Shaping a nanobody interface against the flagellar chaperone FliS

The starting design is a 126-residue nanobody set against the helices and an extended N-terminal stretch of FliS, a bacterial flagellar secretion chaperone. Every complex described here is a computed model, and every outcome is a prediction drawn from such models rather than a measurement.

Target sequence: MYCNGVQSYRKTNVTTSDPARLIILCYEGAIDSLKLAKQKMKEKDYEKKETAIINAQDIINELLCSLDFERGGEIAINLSSLYNYMIRRILHGDVNRDTGAIDEVIGMLNELLSAWRELALKTERQIQTAQDSLYCQKRAVGSGYISV

Starting nanobody: EVQLLESGGGLVQAGDSLRLSCAASGRTSSINAMGWFRQAPGKEREFVAAIFRRGGTTYYADSVKGRFTISRDNAKNTVYLQMNSLKPEDTAIYYCAASERMLLRGIIRPERYDYWGQGTQVTVSS

Predicted structure:
């Protein structure tokens, strides 16, 4: 189970200096790892390809486990479904050497990343949570902590 | 292949300050986050603070926010924890930790960290 330990620890309150920035970095990292995986597939460097695939899935799982279902409601549920789909789709692409499946996930990540960047620009030092901004109608938050 | 070495612990009085250092050596280019955990006698290891390599974003546990400051010297691959206004409750072994992972809420989870120092004792007398 991807999130068991993380849910147990969510009661520890922490403050972060830029929550939207961290989410953007995760999206960028996942995209970069998937692009690297495609490159290593082409080069037949299967060891480095596997490392890149695992890293991309780990980042997406971190995004999944950081969703705030209490505050995000239906949008958090929808994002959870998207992240789970991405993880399965990456596995499919890796197993079948189907770079189209990997490109599909890269495309989905880029769309979400665009939305995060646009919202971050509009809000600049806004109070609303970063997860609320993923739902297109909420603003990035400068709350400064990761919530349950 | 990363080694972490803590220093700066000691015995101080309540209200005093201490600065902990953690020097990283080895394949440090793979590290995305470094931070501090602490473990008081009879308690579980708890998150204190962390800093990301990219962008310098910081995390603080609420119990230390405003009193502790984490910083990084990229040239020395060293992370510092400036601990001001120390309280007896801050008494613990402080452990430096490093992670190769991109972390969000996982930043508080010890199992998400790949490398650990041996710890340095901080004792705050009343």
């Amino acid at each position: 189970m991807y999130c068991n330990g993380v849910q147990s620890y969510r009661k520890t309150n922490v403050t972060t200096s830029d929550p939207a920035r961290l989410i953007i970095l995760c999206y960028e990292g996942a995209i970069d790892s998937l692009k690297l995986a495609k490159q290593k597939m082409k080069e037949k460097d299967y060891e480095k390809k596997e490392t890149a695939i695992i890293n991309a899935q780990d980042i997406i799982n971190e995004l999944l486990c950081s969703l705030d279902f209490e505050r995000g409601g239906e949008i958090a549920i929808n994002l959870s479904s998207l992240y789970n789909y991405m993880i399965r789709r990456i596995l499919h692409g890796d197993v079948n050497r189907d770079t189209g499946a990997i490109d599909e996930v890269i495309g989905m990540l880029n769309e979400l990343l665009s939305a995060w960047r646009e919202l971050a620009l509009k809000t600049e030092r806004q109070i609303q949570t970063a997860q609320d901004s993923l739902y297109c109608q909420k603003r990035a938050v400068g709350s400064g902590y990761i919530s349950v | 292949e990363v080694q972490l070495l803590e220093s700066g612990g000691g015995l101080v009085q309540a209200g005093d300050s201490l600065r902990l250092s953690c020097a990283a050596s080895g394949r440090t280019s793979s590290i995305n986050a470094m931070g501090w955990f602490r473990q008081a006698p009879g308690k579980e290891r708890e998150f204190v603070a962390a800093i990301f390599r990219r962008g310098g974003t910081t995390y603080y546990a609420d119990s230390v926010k405003g009193r502790f400051t984490i910083s990084r010297d990229n040239a020395k691959n060293t992370v510092y924890l400036q601990m001001n206004s120390l309280k007896p409750e801050d008494t613990a072994i402080y452990y430096c930790a490093a992670s190769e992972r991109m972390l969000l809420r996982g930043i508080i989870r010890p199992e998400r960290y790949d490398y650990w120092g041996q710890g340095t004792q901080v004792t705050v007398s009343s």

Residues are numbered sequentially along each chain, without an antibody numbering scheme. The nanobody's Thr58, Tyr60 and Asp62 pair backbone to backbone with FliS Ser17, Thr15 and Asn13, while several CDR2 side chains gather around FliS Leu22. From CDR3, Met102 and Leu104 settle on a largely hydrophobic helical surface, and Arg101 and Arg112 form salt bridges nearby. Each step mutates the template, meaning the best design so far.

1. Leucine goes in place of Thr57, which rests on FliS Leu22, and tyrosine in place of Ile107, which grazes FliS Glu62. The variant scores far below the template. Leu57 reaches FliS Arg21 as well as Leu22 and Tyr107 makes only faint contact, but the nanobody's Thr58 loses its backbone hydrogen bonds to FliS Thr16 and Ser17. That disturbed pairing probably outweighs the added packing.

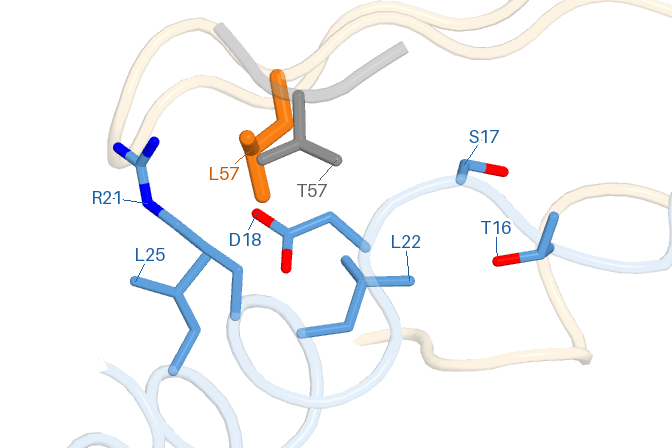
Leucine in place of Thr57 near FliS Ser17, Arg21 and Leu22, with the old side chain gray, the new one orange and target residues blue. Here and below, any dashes link polar atoms that lie close in one sampled model; only those that persist from model to model count as bonds in the text.

2. Isoleucine goes in place of Thr57, beside FliS Leu22, and lysine in place of Arg105, which contacts FliS Glu62, Ser66, Ser147 and Val148. The pair is predicted to be advantageous and becomes the template. Ile57 covers FliS Asp18, Arg21 and Leu22, while Lys105 exchanges the target's C-terminal residues for its Tyr9. Isoleucine may add nonpolar surface while preserving threonine's strand-friendly branching, though either mutation could supply the gain.

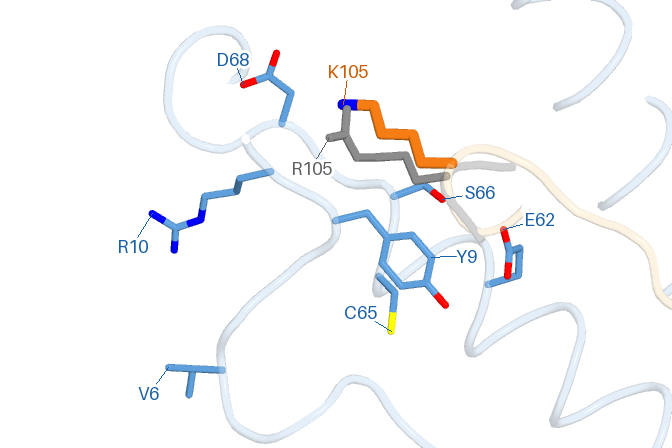
Lysine in place of Arg105, with FliS Tyr9, Glu62 and Ser66.

3. This step puts leucine in place of Ile57, which covers FliS Asp18, Arg21 and Leu22, and glutamate in place of Arg109, which lies against FliS Tyr9. The result falls far below the template, and the model cannot place the nanobody reliably. A second setback with Leu57 hints that side-chain shape matters there, but the charge reversal could also be responsible.

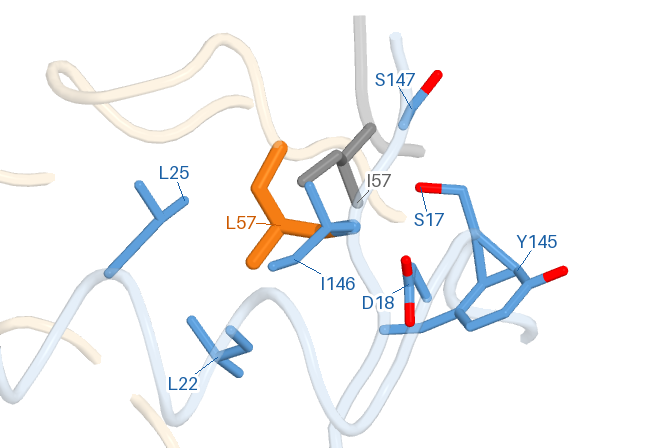
Leucine in place of Ile57, with FliS Ser17, Asp18 and Leu22.

4. Glycine goes in place of Tyr59, which lies on FliS Thr16 and Leu22, and tyrosine in place of Arg109, the neighbor of FliS Tyr9. This variant scores above the template, and both mutations are carried forward. Gly59 hardly meets the target. Tyr109 keeps the contact with FliS Tyr9 and hydrogen-bonds to the backbone of FliS Arg10, while the nanobody's Arg112 gains a bond to that same Tyr9. A better hold on this loop may offset the hydrogen bonds lost at FliS Thr15 and Thr16, or removing the bulky ring may ease the fit.

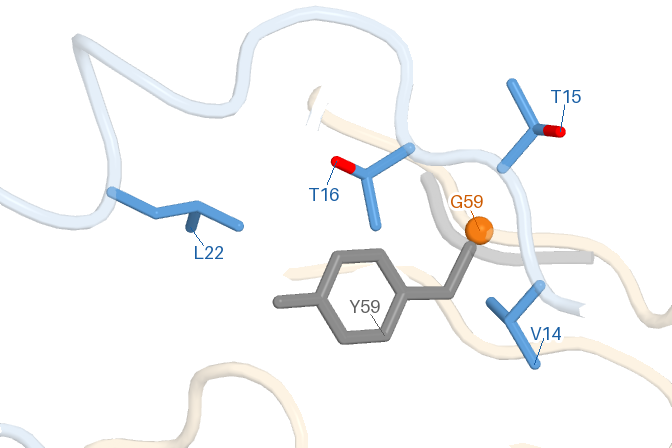
Glycine in place of Tyr59, with FliS Val14, Thr15, Thr16 and Leu22.

5. Valine goes in place of Gly55, which has no steady target contact, and aspartate in place of Arg112, which bonds to FliS Tyr9 and forms salt bridges with FliS Asp58 and Glu62. The combination is predicted to be severely damaging, and no dependable pose emerges. Aspartate would plausibly be repelled by the two acids, and valine may also strain the CDR2 turn.

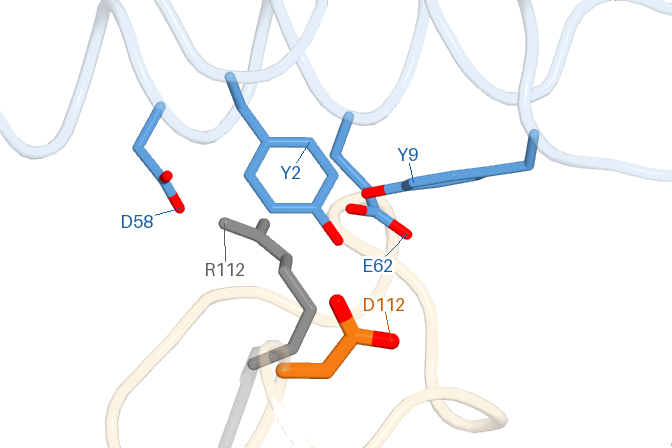
Aspartate in place of Arg112, laid onto the template's pose beside FliS Tyr9, Asp58 and Glu62.

6. Alanine goes in place of Ile108, which touches FliS Thr12 and Val14, and lysine in place of Arg112, the partner of FliS Tyr9, Asp58 and Glu62. The variant scores about level with the template, which stays. Ala108 retains only FliS Thr12, and Lys112 engages FliS Tyr9 without the salt bridges. Those particular bridges thus appear dispensable, although a positive charge near the acids may still help.

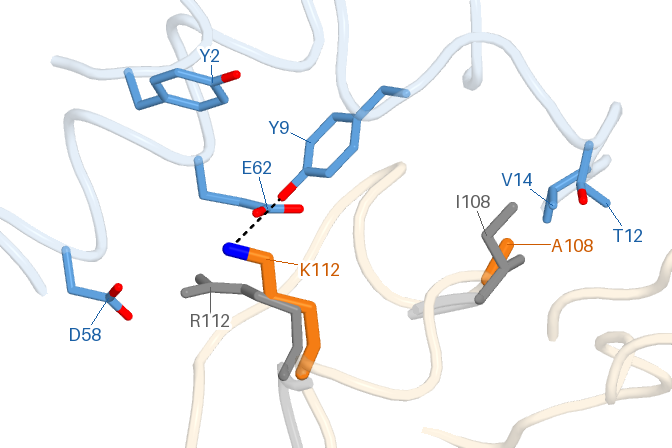
Lysine in place of Arg112 and alanine in place of Ile108, with FliS Tyr9, Thr12, Val14, Asp58 and Glu62.

7. Next come asparagine in place of Thr58, whose backbone bonds to FliS Ser17, and glutamate in place of Arg101, which pairs with FliS Asp58. The design scores far below the template. Asn58 preserves the backbone bonds, but Glu101 has no steady partner, and the nanobody's Tyr109 and Arg112 lose their hold on the target's Tyr9 loop. Turning a salt bridge into an encounter between acids is the likelier cause.

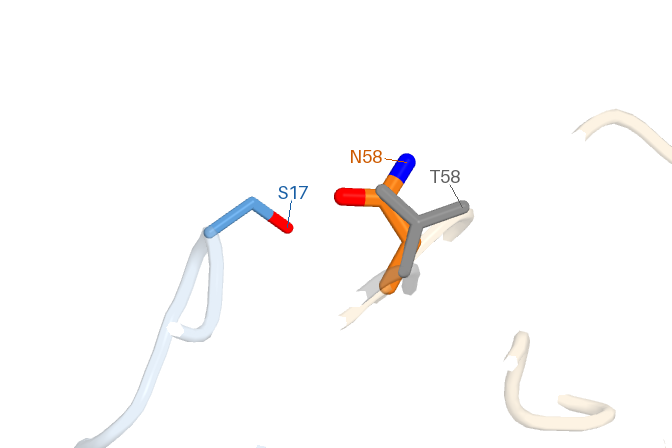
Asparagine in place of Thr58, with FliS Ser17.

8. Arginine goes in place of both Gly59, which skims FliS Thr15 and Thr16, and Leu104, which nestles among FliS Leu22, Ile23, Cys26, Glu62, Leu63 and Ser66. The predicted damage is large. Arg59 gains contacts with FliS Val14, Thr16 and Leu22, whereas Arg104 loses packing against FliS Glu62 and Leu63. The cost of putting a charge into a mostly hydrophobic site probably dominates.

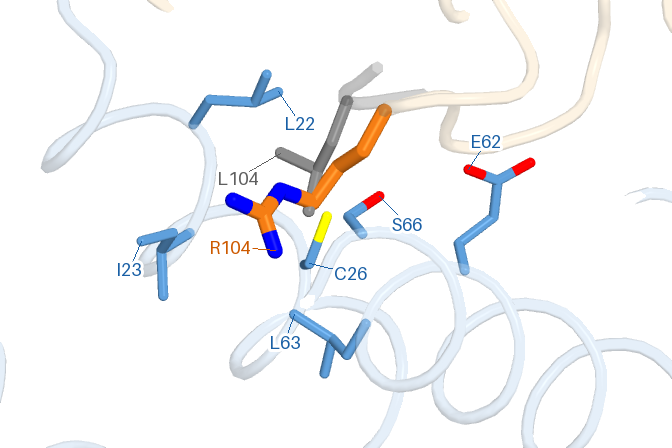
Arginine in place of Leu104, with FliS Leu22, Ile23, Cys26 and Leu63.

9. Proline goes in place of Phe52, which leans on FliS Leu22, and isoleucine in place of Gly59, with its faint contacts at FliS Thr15 and Thr16. The pair is predicted to be tolerated, leaving the template unchanged. Pro52 still meets FliS Leu22, and Ile59 covers FliS Val14 and Thr16. Contacts lost by the nanobody's Ile57 and Lys105 may cancel the gains.

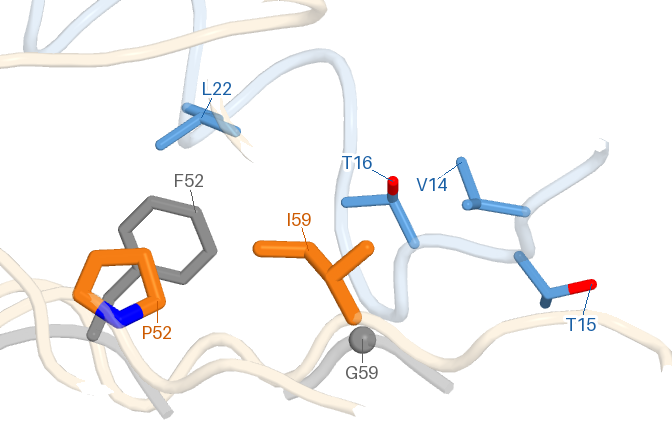
Isoleucine in place of Gly59 and proline in place of Phe52, with FliS Val14, Thr16 and Leu22.

10. This step sets tyrosine in place of Thr58, the backbone partner of FliS Ser17, and serine in place of Tyr109, which contacts FliS Tyr9 and Arg10. It scores far below the template. The pose shifts, with Tyr58 lying across FliS Val14, Thr16 and Leu22 while its CDR2 neighbors lose FliS Asp18, Arg21 and Leu25. Ser109 lacks the bond to FliS Arg10. The new ring may win its contacts by displacing CDR2, though the serine could share the blame.

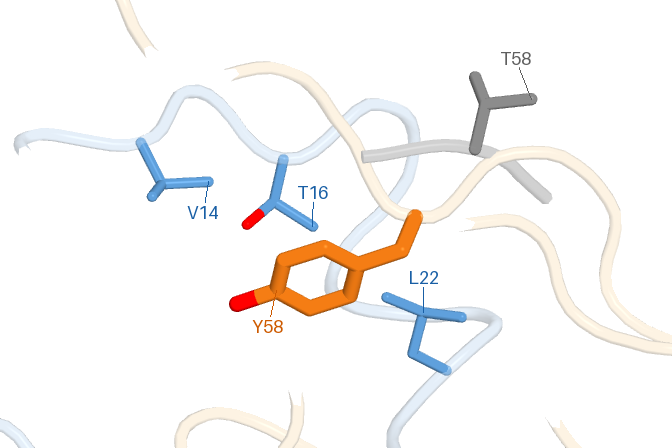
Tyrosine in place of Thr58 near FliS Val14, Thr16 and Leu22, with the old binder laid onto the new pose.

11. Tyrosine goes in place of Leu103, which brushes FliS Leu22 and Glu62, and tryptophan in place of Glu111, which scarcely reaches FliS Tyr2. Together they are predicted to be strongly damaging. Tyr103 meets FliS Glu62 and Trp111 meets FliS Tyr9, but the nanobody moves, drawing its Met102 off FliS Ile59 and its Lys105 off FliS Tyr9. Two larger side chains may be more than CDR3 can fit in its former position.

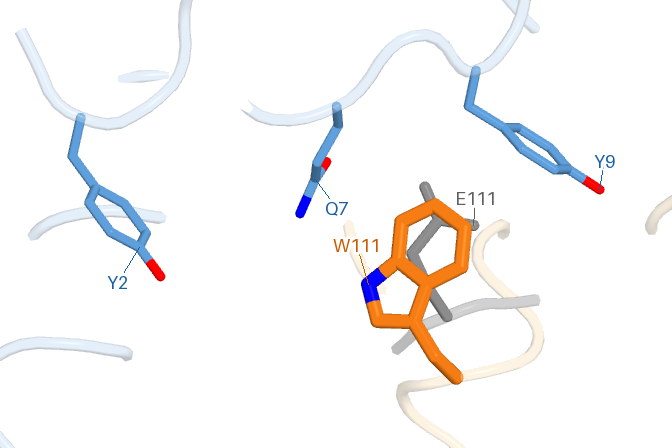
Tryptophan in place of Glu111, with FliS Tyr2, Gln7 and Tyr9.

12. Leucine goes in place of Lys105, which contacts FliS Tyr9 and Ser66, and proline in place of Tyr109, which contacts FliS Tyr9 and Arg10. The variant scores far below the template, and its placement is too uncertain for contacts to explain why. Leucine's side chain cannot form hydrogen bonds and proline restricts the backbone, so either might unsettle the loop.

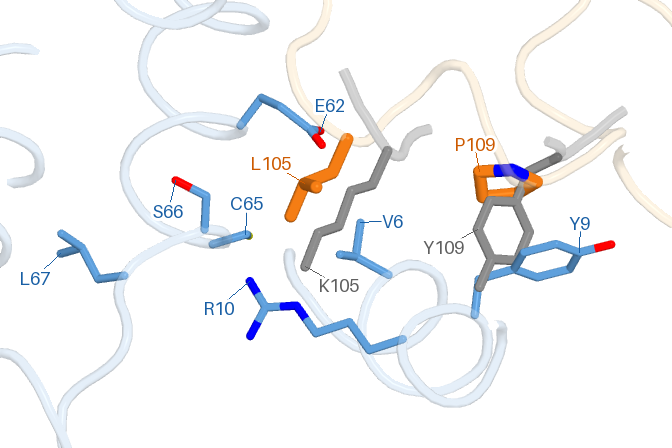
Leucine in place of Lys105 and proline in place of Tyr109, with FliS Tyr9, Arg10 and Ser66.

13. Here lysine stands in place of Arg54, which rests on FliS Leu25, and arginine in place of Tyr109, beside FliS Tyr9 and Arg10. The prediction is essentially unchanged, and the template is kept. Lys54 holds FliS Leu25 and Arg109 holds FliS Tyr9, although hydrogen bonds to the target's Tyr9 and Arg10 disappear. Long side chains seem able to supply the packing at both sites, and the bonds gained in step 4 look less than essential.

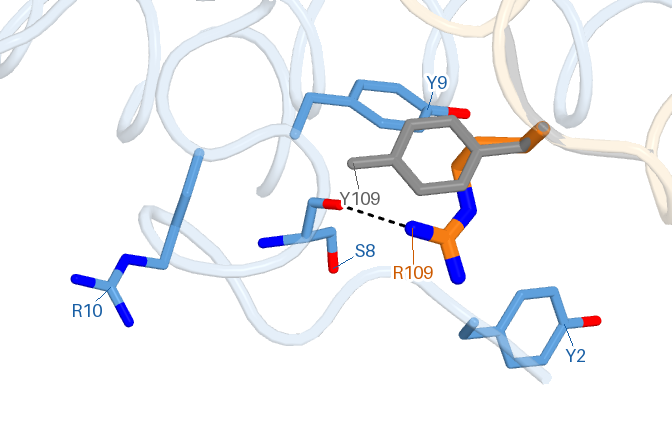
Arginine in place of Tyr109, with FliS Ser8, Tyr9 and Arg10.

14. Serine goes in place of Phe52, which covers FliS Leu22, and lysine in place of Gly59, which just reaches FliS Thr15 and Thr16. The pair is predicted to be heavily damaging and yields no trustworthy pose. Serine may be too small and polar to cover the leucine. A positive charge at nanobody position 59, also present in step 8, is another possible cause.

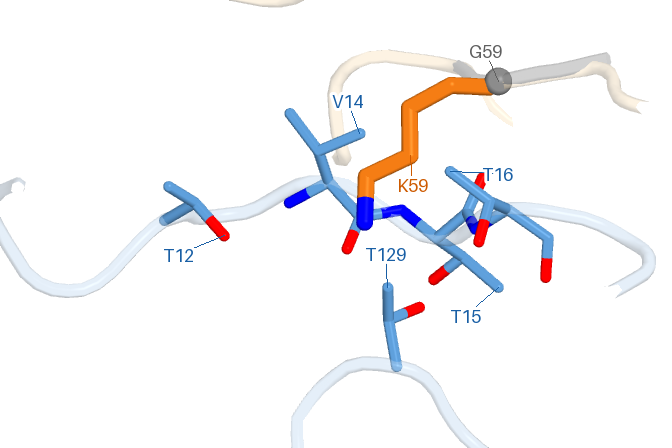
Lysine in place of Gly59, laid onto the template's pose beside FliS Val14, Thr15 and Thr16.

15. Isoleucine goes in place of Leu104, in the hydrophobic site around FliS Ile23, and arginine in place of Tyr109, next to FliS Tyr9 and Arg10. The variant scores on a par with the template and does not replace it. Ile104 keeps FliS Ile23, Cys26, Glu62 and Ser66 but loses FliS Leu22 and Leu63. Arg109 stays on FliS Tyr9 and bonds to the backbone of FliS Asn4. The helical site apparently accepts a differently branched hydrocarbon.

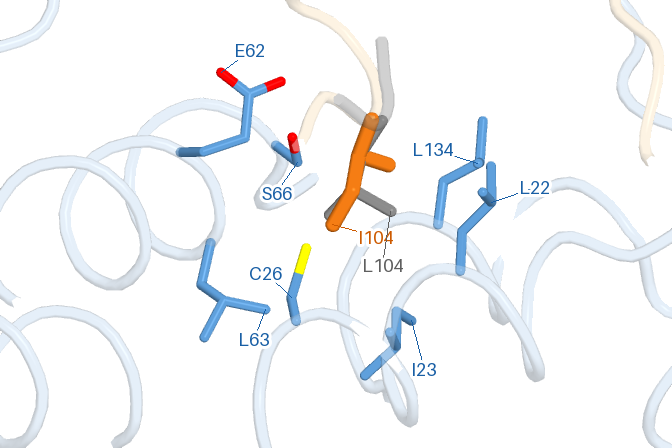
Isoleucine in place of Leu104, with FliS Leu22, Ile23, Cys26 and Leu63.

16. Histidine goes in place of Phe52, on FliS Leu22, and valine in place of Leu104, which spans FliS Leu22, Ile23, Cys26, Glu62, Leu63 and Ser66. These mutations are predicted to be tolerated, and the template stands. His52 still touches FliS Leu22, while Val104 gives up FliS Cys26 and Leu63 but keeps its backbone bond to FliS Glu62. A ring and a smaller aliphatic group seem to preserve enough packing.

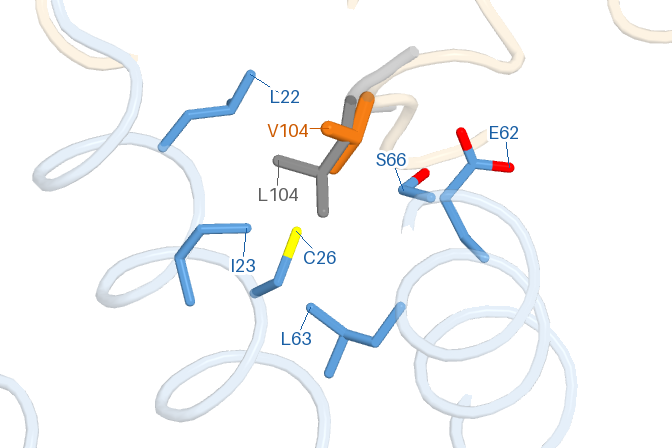
Valine in place of Leu104, with FliS Leu22, Ile23, Glu62 and Ser66.

The best design overall is the template from step 4, carrying Ile57, Gly59, Lys105 and Tyr109. It scores far above the starting nanobody, and its interface is modeled with confidence.

Final nanobody: EVQLLESGGGLVQAGDSLRLSCAASGRTSSINAMGWFRQAPGKEREFVAAIFRRGGITGYADSVKGRFTISRDNAKNTVYLQMNSLKPEDTAIYYCAASERMLLKGIIYPERYDYWGQGTQVTVSS

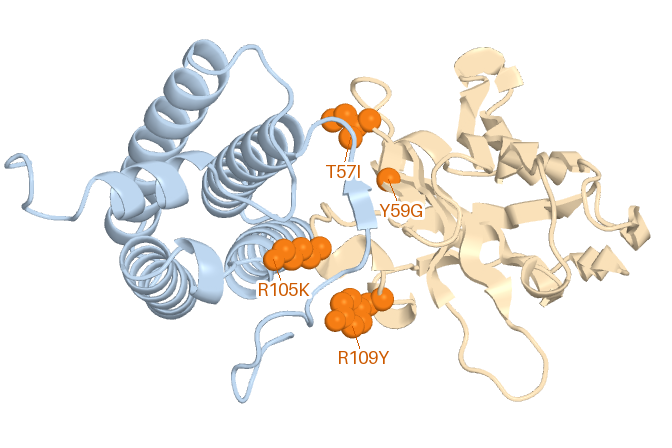
The final complex, with FliS pale blue, the nanobody pale orange and the side chains that differ from the start as orange spheres.

Because the mutations come in pairs, preferences at single positions remain inferences. The predictions favor a binder that covers the hydrophobic surface around FliS Leu22, Ile23 and Cys26. On the nanobody, this means Met102, an aliphatic residue at 104 (leucine, isoleucine or valine), isoleucine at 57 and a ring at 52 (phenylalanine, histidine or proline). They also favor intact backbone pairing through nanobody positions 58, 60 and 62, with glycine or isoleucine at 59. In CDR3, positive side chains at 101 and 112 suit the acidic patch of FliS Asp58 and Glu62, lysine at 105 suits FliS Ser66, and tyrosine or arginine at 109 suits FliS Tyr9.

The predictions disfavor designs with acids at nanobody positions 101, 109 or 112, positive charges at 59 or 104, leucine at 57 or 105, serine at 52 or 109, or proline at 109. They also disfavor those with new aromatic bulk at 58, 103, 107 or 111, where added contacts come with the loss of existing ones.